Target, a FAS1-like dehydratase domain-containing protein from Actinomycetota: MVREVGYAFPPSTFEVTAARVEEFVLALGVAPEDGWVARDGAPVPQGFLMYVTTYGAHPVHDAMEIDFMKAMYGGAEVELHAPVHVGDVLDVQPVVSDVRTKTGRNGTLTFVELTTDYTASDGTLAVRERSTTIQRG

Starting design, a minibinder of 68 residues: MVLKLHFLLAPFPKATPETVVKIFWAMMKLPVKGLTEKEFKENVDIEHDVETDEDGEEWLVVVFVVHN

Modelled complex:
Amino acid sequence: MVREVGYAFPPSTFEVTAARVEEFVLALGVAPEDGWVARDGAPVPQGFLMYVTTYGAHPVHDAMEIDFMKAMYGGAEVELHAPVHVGDVLDVQPVVSDVRTKTGRNGTLTFVELTTDYTASDGTLAVRERSTTIQRG
Amino acid sequence: MVLKLHFLLAPFPKATPETVVKIFWAMMKLPVKGLTEKEFKENVDIEHDVETDEDGEEWLVVVFVVHN
């Protein structure tokens, strides 16, 4: 069952740990910028927040009762507003921001947009992701 | 599939199209085992620009169009 616009999924948290930043650096296969070292309080490298959205924004298909075999990923927009630092805990809040249907020859396609905000403890928005899934039926 | 990435430039002064592309490639390697960089580049169209929003802030925008 598709949730209606304005539905807020249960919030979660994402800890910006040295280990997670090191995992990102290793995944890139490039040296950290400017001799970056994963120390508490250090700013995270450029692009770490994109990595967070991959691993912190879990598929919502179970919560939305999406049959993943029938769903398609329609893309995303990711806005990186502010850097974060090692030791930060980000609040993760997914919300259904748009639902549209289109009728085709072989049935209805439902487009569900999920807007997920990653917010630092001081209230600063670090990342906003708007992702779309496409479901048949 | 289209992925649009927007980096507000003031707090991310080292964001370049090259670094963003490398980040996206690295992210694609994790869930798609055995994907080579050559295969990635052959199946993804990449465009980039700097855009100014209504408040005068500059954003690096990188668009990935993924083909099958």
């Amino acid at each position: 069952m598709v949730r209606e616009v304005g539905y807020a999924f249960p919030p979660s948290t994402f800890e910006v740990t040295a280990a997670r930043v090191e995992e990102f650096v290793l995944a890139l296969g490039v040296a950290p910028e400017d001799g970056w070292v994963a120390r508490d309080g250090a700013p995270v490298p450029q692009g770490f927040l994109m990595y967070v959205t991959t691993y912190g924004a879990h598929p919502v298909h179970d919560a939305m009762e999406i049959d993943f075999m029938k769903a398609m990923y329609g893309g995303a927009e990711v806005e990186l507003h502010a850097p974060v630092h090692v030791g930060d805990v980000l609040d993760v809040q997914p919300v259904v921001s748009d639902v549209r249907t289109k009728t085709g020859r072989n049935g209805t396609l439902t487009f569900v947009e999920l807007t997920t905000d990653y917010t630092a403890s001081d209230g600063t928005l670090a990342v906003r992701e708007r992702s779309t899934t496409i479901q048949r039926g | 599939m289209v992925l649009k990435l927007h980096f507000l430039l003031a707090p991310f002064p080292k964001a370049t199209p090259e670094t963003v592309v490398k980040i996206f490639w690295a992210m694609m390697k994790l869930p798609v085992k055995g994907l080579t960089e050559k295969e990635f580049k052959e199946n993804v169209d990449i465009e980039h620009d700097v855009e100014t929003d209504e408040d005068g802030e500059e954003w690096l925008v990188v668009v990935f169009v993924v083909h099958n």

The site has two parts. The binder's first strand pairs with a target strand through backbone hydrogen bonds to A76, V78 and L80. Alongside, the binder's first helix lies against a helical surface that includes target L28, Q46, G47 and M50. All structures and outcomes here come from computational prediction, and none is measured. Each variant is compared with its parent, the best design so far, and every replacement is made in the binder.

Binder A15, in a loop, only grazes target Q46. What does A15→L do?

Result: The replacement is predicted to be neutral, and the parent stays. Leucine packs against Q46, but binder T19 loses its hydrogen bond to that residue and binder W59 loses contact with target E79. The gain and losses may cancel.

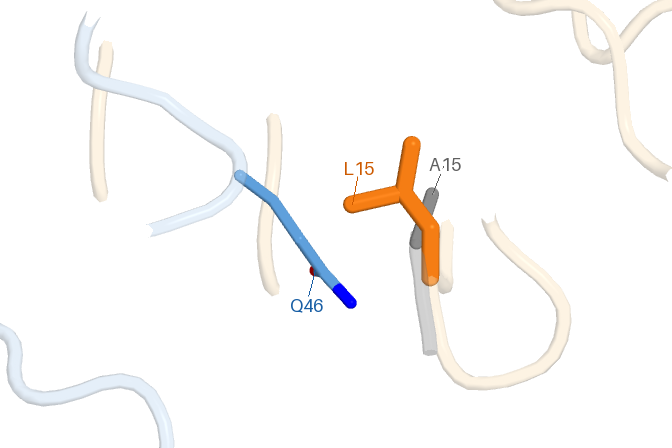
A15→L beside target Q46, with the old side chain in gray, the new one in orange and the target in blue. Each close-up shows one of several predicted models, with close polar atoms joined by dashes; the text follows the consensus of the predictions, so the two can differ.

Binder P11, in a loop, rests on target P83, while W59, in the third strand, lies against target E79 and H81. How does P11→L/W59→Y fare?

Result: It underperforms in silico and is set aside. The variant cannot be placed reliably on the target, so contacts offer no explanation and neither replacement can be singled out.

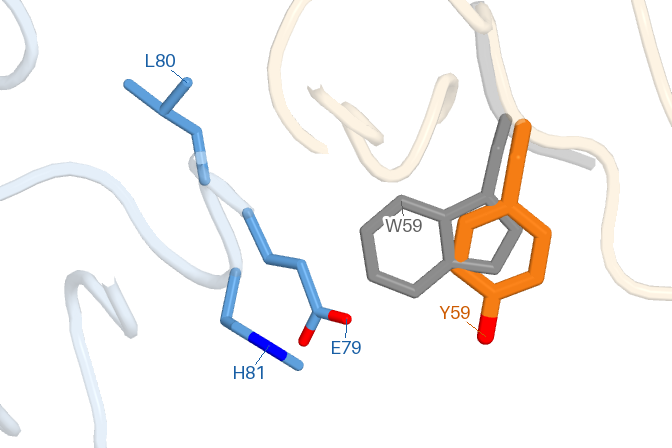
W59→Y overlaid on the parent's pose, with target E79, L80 and H81.

In the first strand, binder H6 hydrogen-bonds to target E77, touches E79 and pairs with the backbone of V78 and L80. What follows from H6→F?

Result: The predicted effect is negative, so histidine stays. No dependable pose emerges, but a nonpolar ring that cannot replace histidine's hydrogen bond plausibly makes a poor neighbor for glutamates.

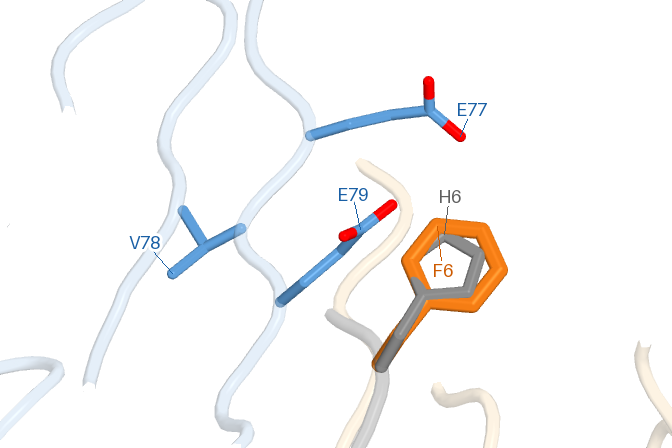
H6→F overlaid on the parent's pose, with target E77, V78 and E79.

Binder I23, in the first helix, sits against target L28, Q46, G47 and M50. What is the effect of I23→E?

Result: It is computed to be strongly favorable, and this variant becomes the parent. The glutamate hydrogen-bonds to target Q46 and the backbone of G47, while packing against both and against target F24 and L28. Binder F12, F24 and A26 also gain contacts. The carboxylate probably satisfies polar groups that isoleucine could only cover.

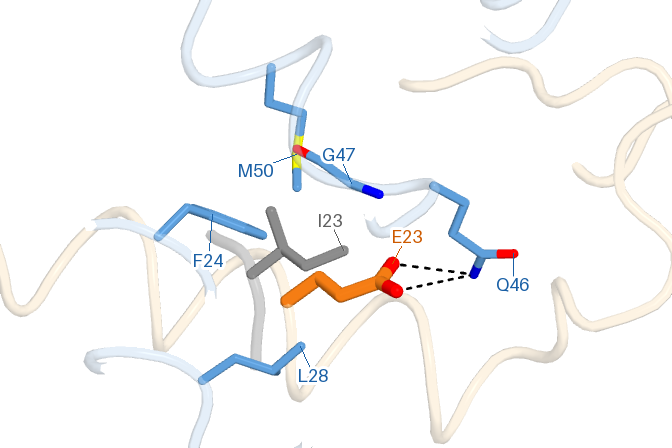
I23→E among target F24, L28, Q46, G47 and M50.

Binder K4, in the first strand, lies against target E77 and pairs with the backbone of A76 and V78. How does K4→L compare?

Result: The replacement is predicted to be deleterious and is dropped. Leucine keeps the same contacts, so the cost may come from removing a positive charge near the acidic E77.

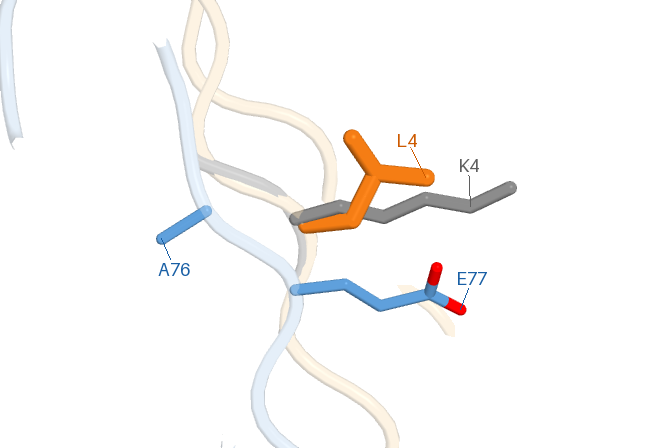
K4→L next to target A76 and E77.

In the current parent, the backbone of binder A15 hydrogen-bonds to target Q46, and binder W59 touches target H81. What happens with A15→S/W59→A?

Result: The predicted effect is strongly negative, and the parent is kept. There is no trustworthy pose to inspect. Both variants that remove W59 fare poorly, hinting that its large ring supports the interface or the fold, but neither tests it alone.

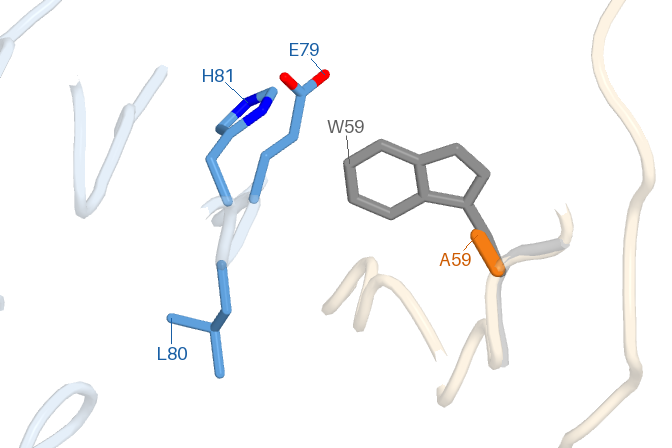
W59→A with target E79, L80 and H81.

Binder L5 points from the first strand toward target M50 and V78, touching both. What does L5→Y do?

Result: This variant outperforms its parent in silico and takes its place. Tyrosine keeps the same partners, while binder M1 and L3 gain contact with target G75, and binder F7 with target M50. The larger ring may fill the space better and settle the whole strand.

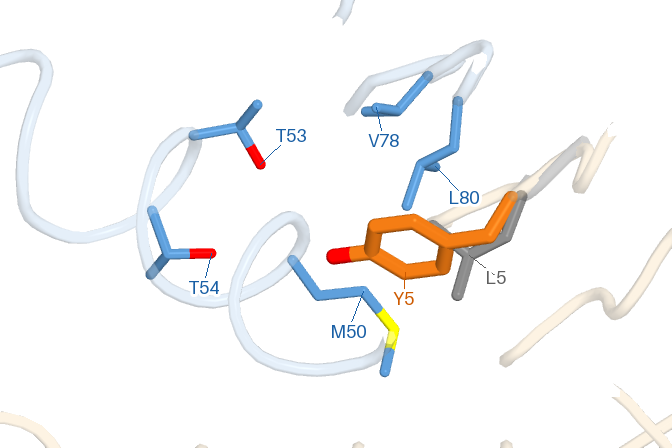
L5→Y with target M50, T53, T54, V78 and L80.

Binder K14, a loop residue, now makes only slight contact with target Q46. What is expected of K14→N?

Result: The computed outcome is essentially unchanged, and lysine stays. The asparagine's backbone hydrogen-bonds to Q46, perhaps offset by binder K29 and V32 losing touch with target A27 and Y55, respectively.

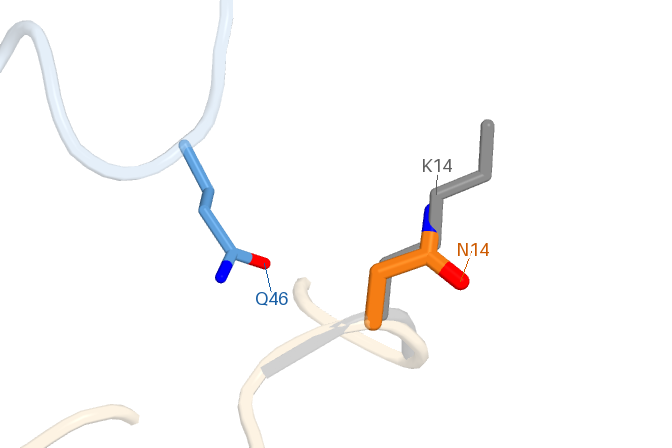
K14→N near target Q46.

From the same loop, binder F12 contacts target Q46, L49, L80, H81, A82 and P83. How does F12→D fare?

Result: It is computed to be highly unfavorable and is discarded. Aspartate merely brushes target Q46, and binder T19 and E23 lose their hydrogen bonds to that residue. A short, charged side chain probably cannot fill the largely nonpolar pocket that the ring occupies.

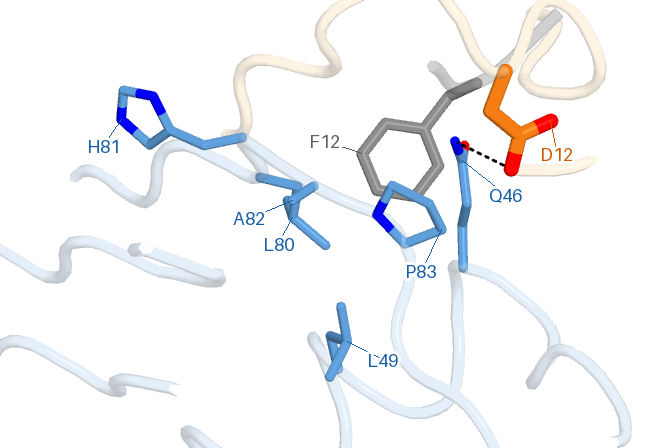
F12→D with target Q46, L49, L80, H81, A82 and P83.

Binder V20, in the first helix, rests against target M50. What follows from V20→L?

Result: The variant underperforms in silico, so valine remains. Leucine contacts target Q46 instead of M50, and binder A15 loses its backbone hydrogen bond to Q46, although binder Y5 reaches target L80. The longer side chain seems to fit less well beside M50.

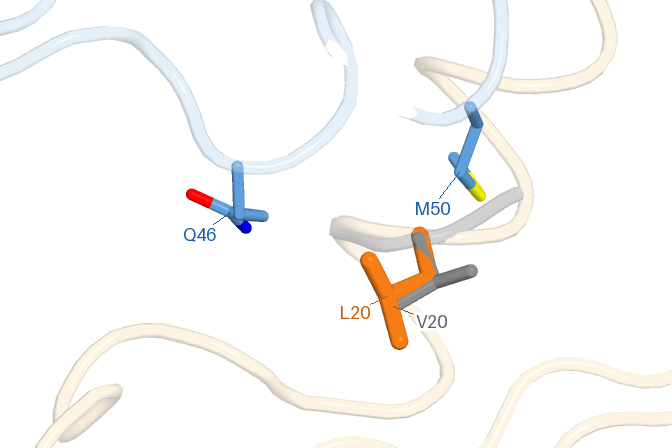
V20→L with target Q46 and M50.

Binder L3, early in the first strand, touches target Y73, G75 and A76. What is the effect of L3→F?

Result: The predicted effect is negligible, and the parent stands. Phenylalanine contacts only Y73, and binder M1 leaves target G75. Binder P31 takes over from V32 against target Y55. This end of the strand appears to accept either hydrophobic residue.

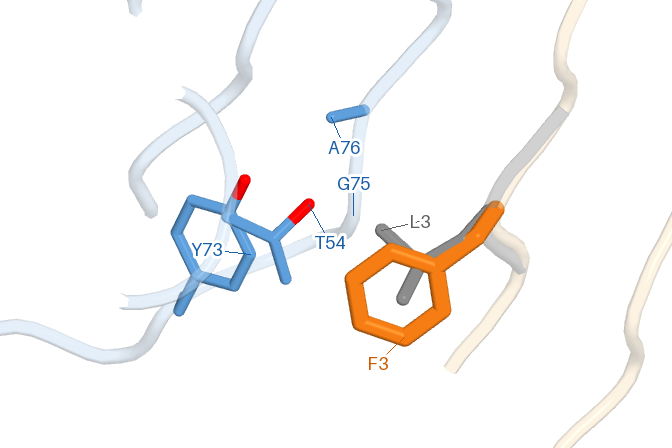
L3→F with target T54, Y73, G75 and A76.

Binder H6 hydrogen-bonds to target E77 and lies against E79, while binder P11 now just skims target H81 and P83. How does H6→K/P11→K compare?

Result: The pair is predicted to be beneficial and is carried forward. K6 forms a salt bridge with E77 and preserves the strand pairing, K11 packs against H81, and binder A26 gains contact with target F24. Charge complementarity is a plausible reason, but the credit cannot be divided between the replacements.

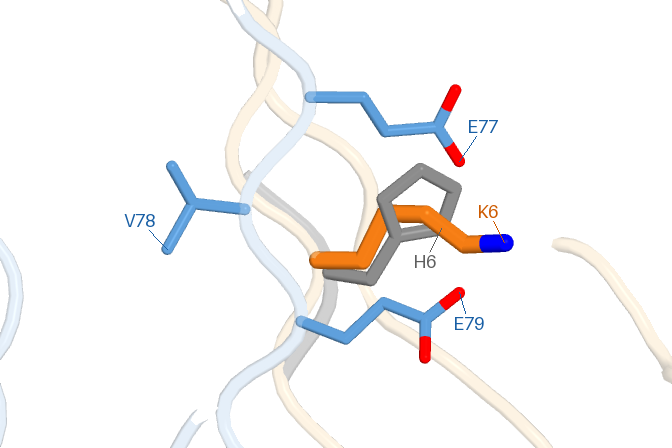
H6→K alongside target E77, V78 and E79.

Binder F24, in the first helix, has only marginal contact with target M50. What does F24→V do?

Result: It performs about as well as the parent in silico and is not adopted. Valine packs against M50, while binder A15 loses its hydrogen bond to target Q46 and binder E23 and L30 lose some packing. An aromatic ring seems unnecessary here.

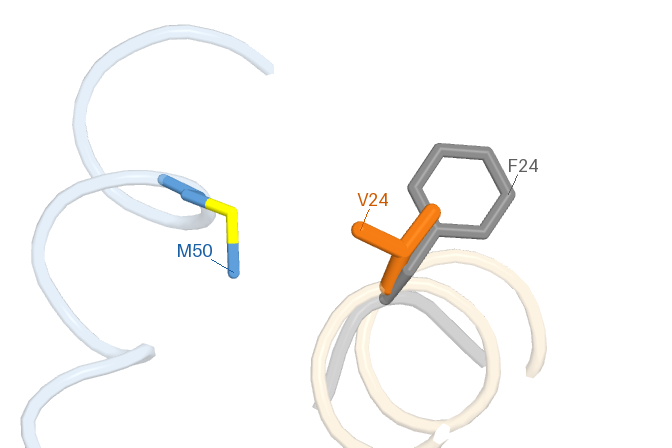
Binder F24→V near target M50.

Binder V20 still touches target M50 from the helix. What happens with V20→Q?

Result: The replacement is computed to be unfavorable and is left behind. Glutamine hardly reaches target Q46, G47 and M50. Binder T19 and E23 lose their hydrogen bonds to Q46, though E23 gains one to the G47 backbone. Together with V20→L, this suggests that longer side chains fit poorly here, polar or not.

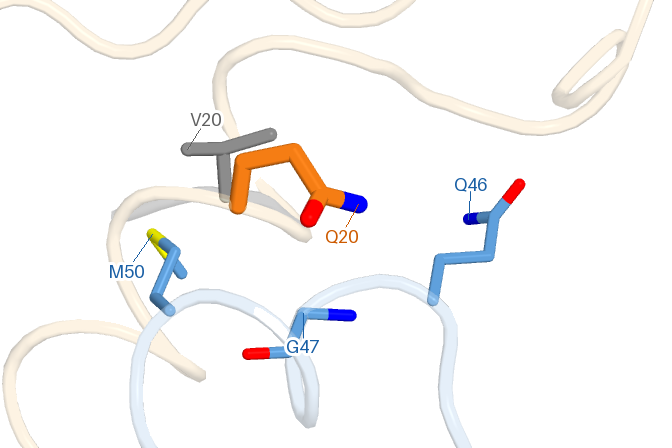
V20→Q with target Q46, G47 and M50.

Binder Y5 contacts target M50 and V78, and binder K6 makes a salt bridge with target E77. How does Y5→L/K6→F fare?

Result: A large negative effect is predicted, and the parent is retained. L5 keeps the same partners and F6 keeps the backbone pairing, but the salt bridge disappears. Binder L3 also leaves target G75, and binder F7 and V20 leave M50. Lost charge pairing and looser packing may both contribute, though this variant alone cannot separate them.

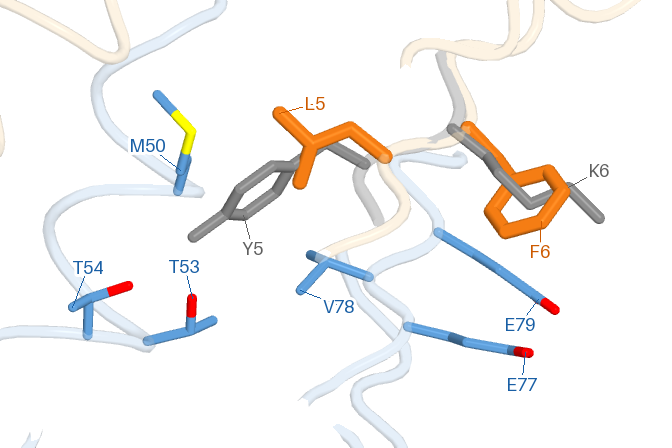
Y5→L/K6→F with target M50, T53, T54, E77, V78 and E79.

Binder V32, in the loop after the first helix, lightly brushes target Y51, T54 and Y55. What is expected of V32→L?

Result: It is predicted to be neutral, leaving the parent in place. Leucine makes no consistent contact with the target, and binder A15 loses its backbone hydrogen bond to target Q46. Position 32 probably lies too far toward the rim to matter much.

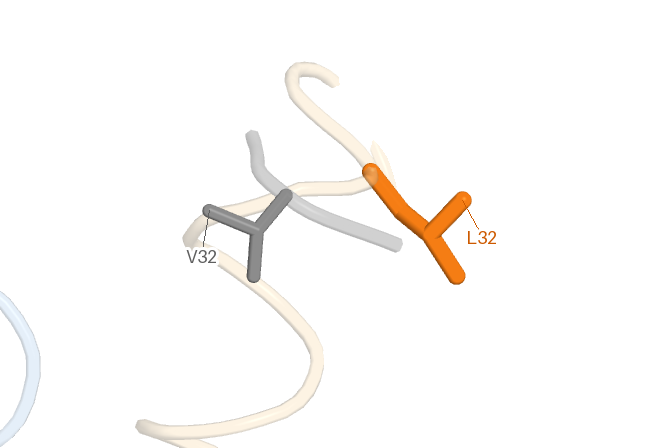
V32→L, with the parent binder overlaid on the variant's pose.

Binder Y5 lies against target M50 and V78. What does Y5→L do by itself, with K6 in place?

Result: The reversal is predicted to be deleterious, so tyrosine stays. Leucine still touches both residues, and binder K6 gains a salt bridge with target E79. However, binder M1 and L3 lose target G75, and binder V20 loses M50, again suggesting that tyrosine helps seat its neighbors. The penalty is smaller than for Y5→L/K6→F, implying that K6→F has a cost of its own.

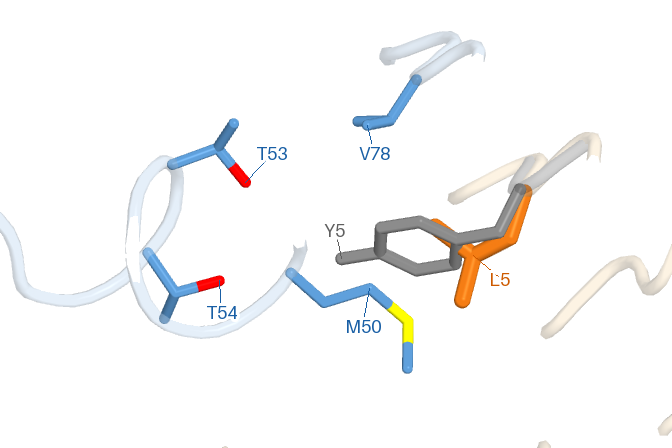
Y5→L with target M50, T53, T54 and V78.

The best design overall carries L5→Y/H6→K/P11→K/I23→E. It far outperforms the starting design in silico, and its interface is predicted with confidence.

Its sequence: MVLKYKFLLAKFPKATPETVVKEFWAMMKLPVKGLTEKEFKENVDIEHDVETDEDGEEWLVVVFVVHN

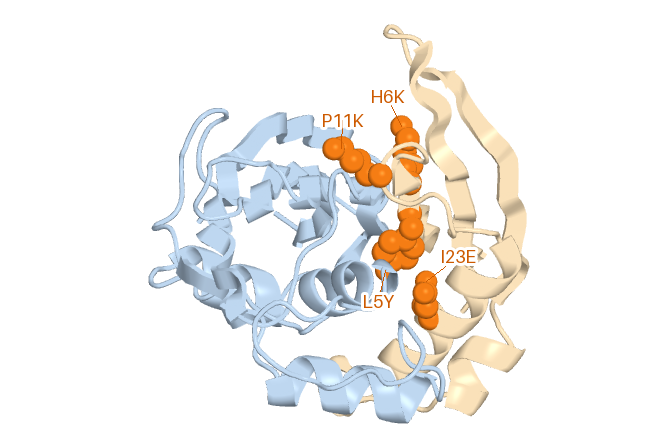
The final complex, with the target in pale blue, the binder in pale orange and the side chains that differ from the start as orange spheres.

Against this target, the predictions favor a binder strand paired with the backbone of target A76, V78 and L80, with different chemistry on its two faces. Toward target E77 and E79, they favor lysine at binder positions 4 and 6. Toward target M50 and V78, they favor tyrosine over leucine at position 5. In the following loop, a large nonpolar residue such as F12 suits the pocket around target L80, A82 and P83. Binder K11 and W59 both touch target H81 in the best design, although neither is tested alone.

On the binder's helix, the predictions favor glutamate at position 23, where it can hydrogen-bond to target Q46, and a compact valine at position 20 against target M50. Binder positions 3, 14, 15, 24 and 32 each tolerate the single replacement tried, without a computed gain. The changes to avoid, by these predictions, are hydrophobic residues at 4 or 6, a small charged residue at 12 and longer side chains at 20.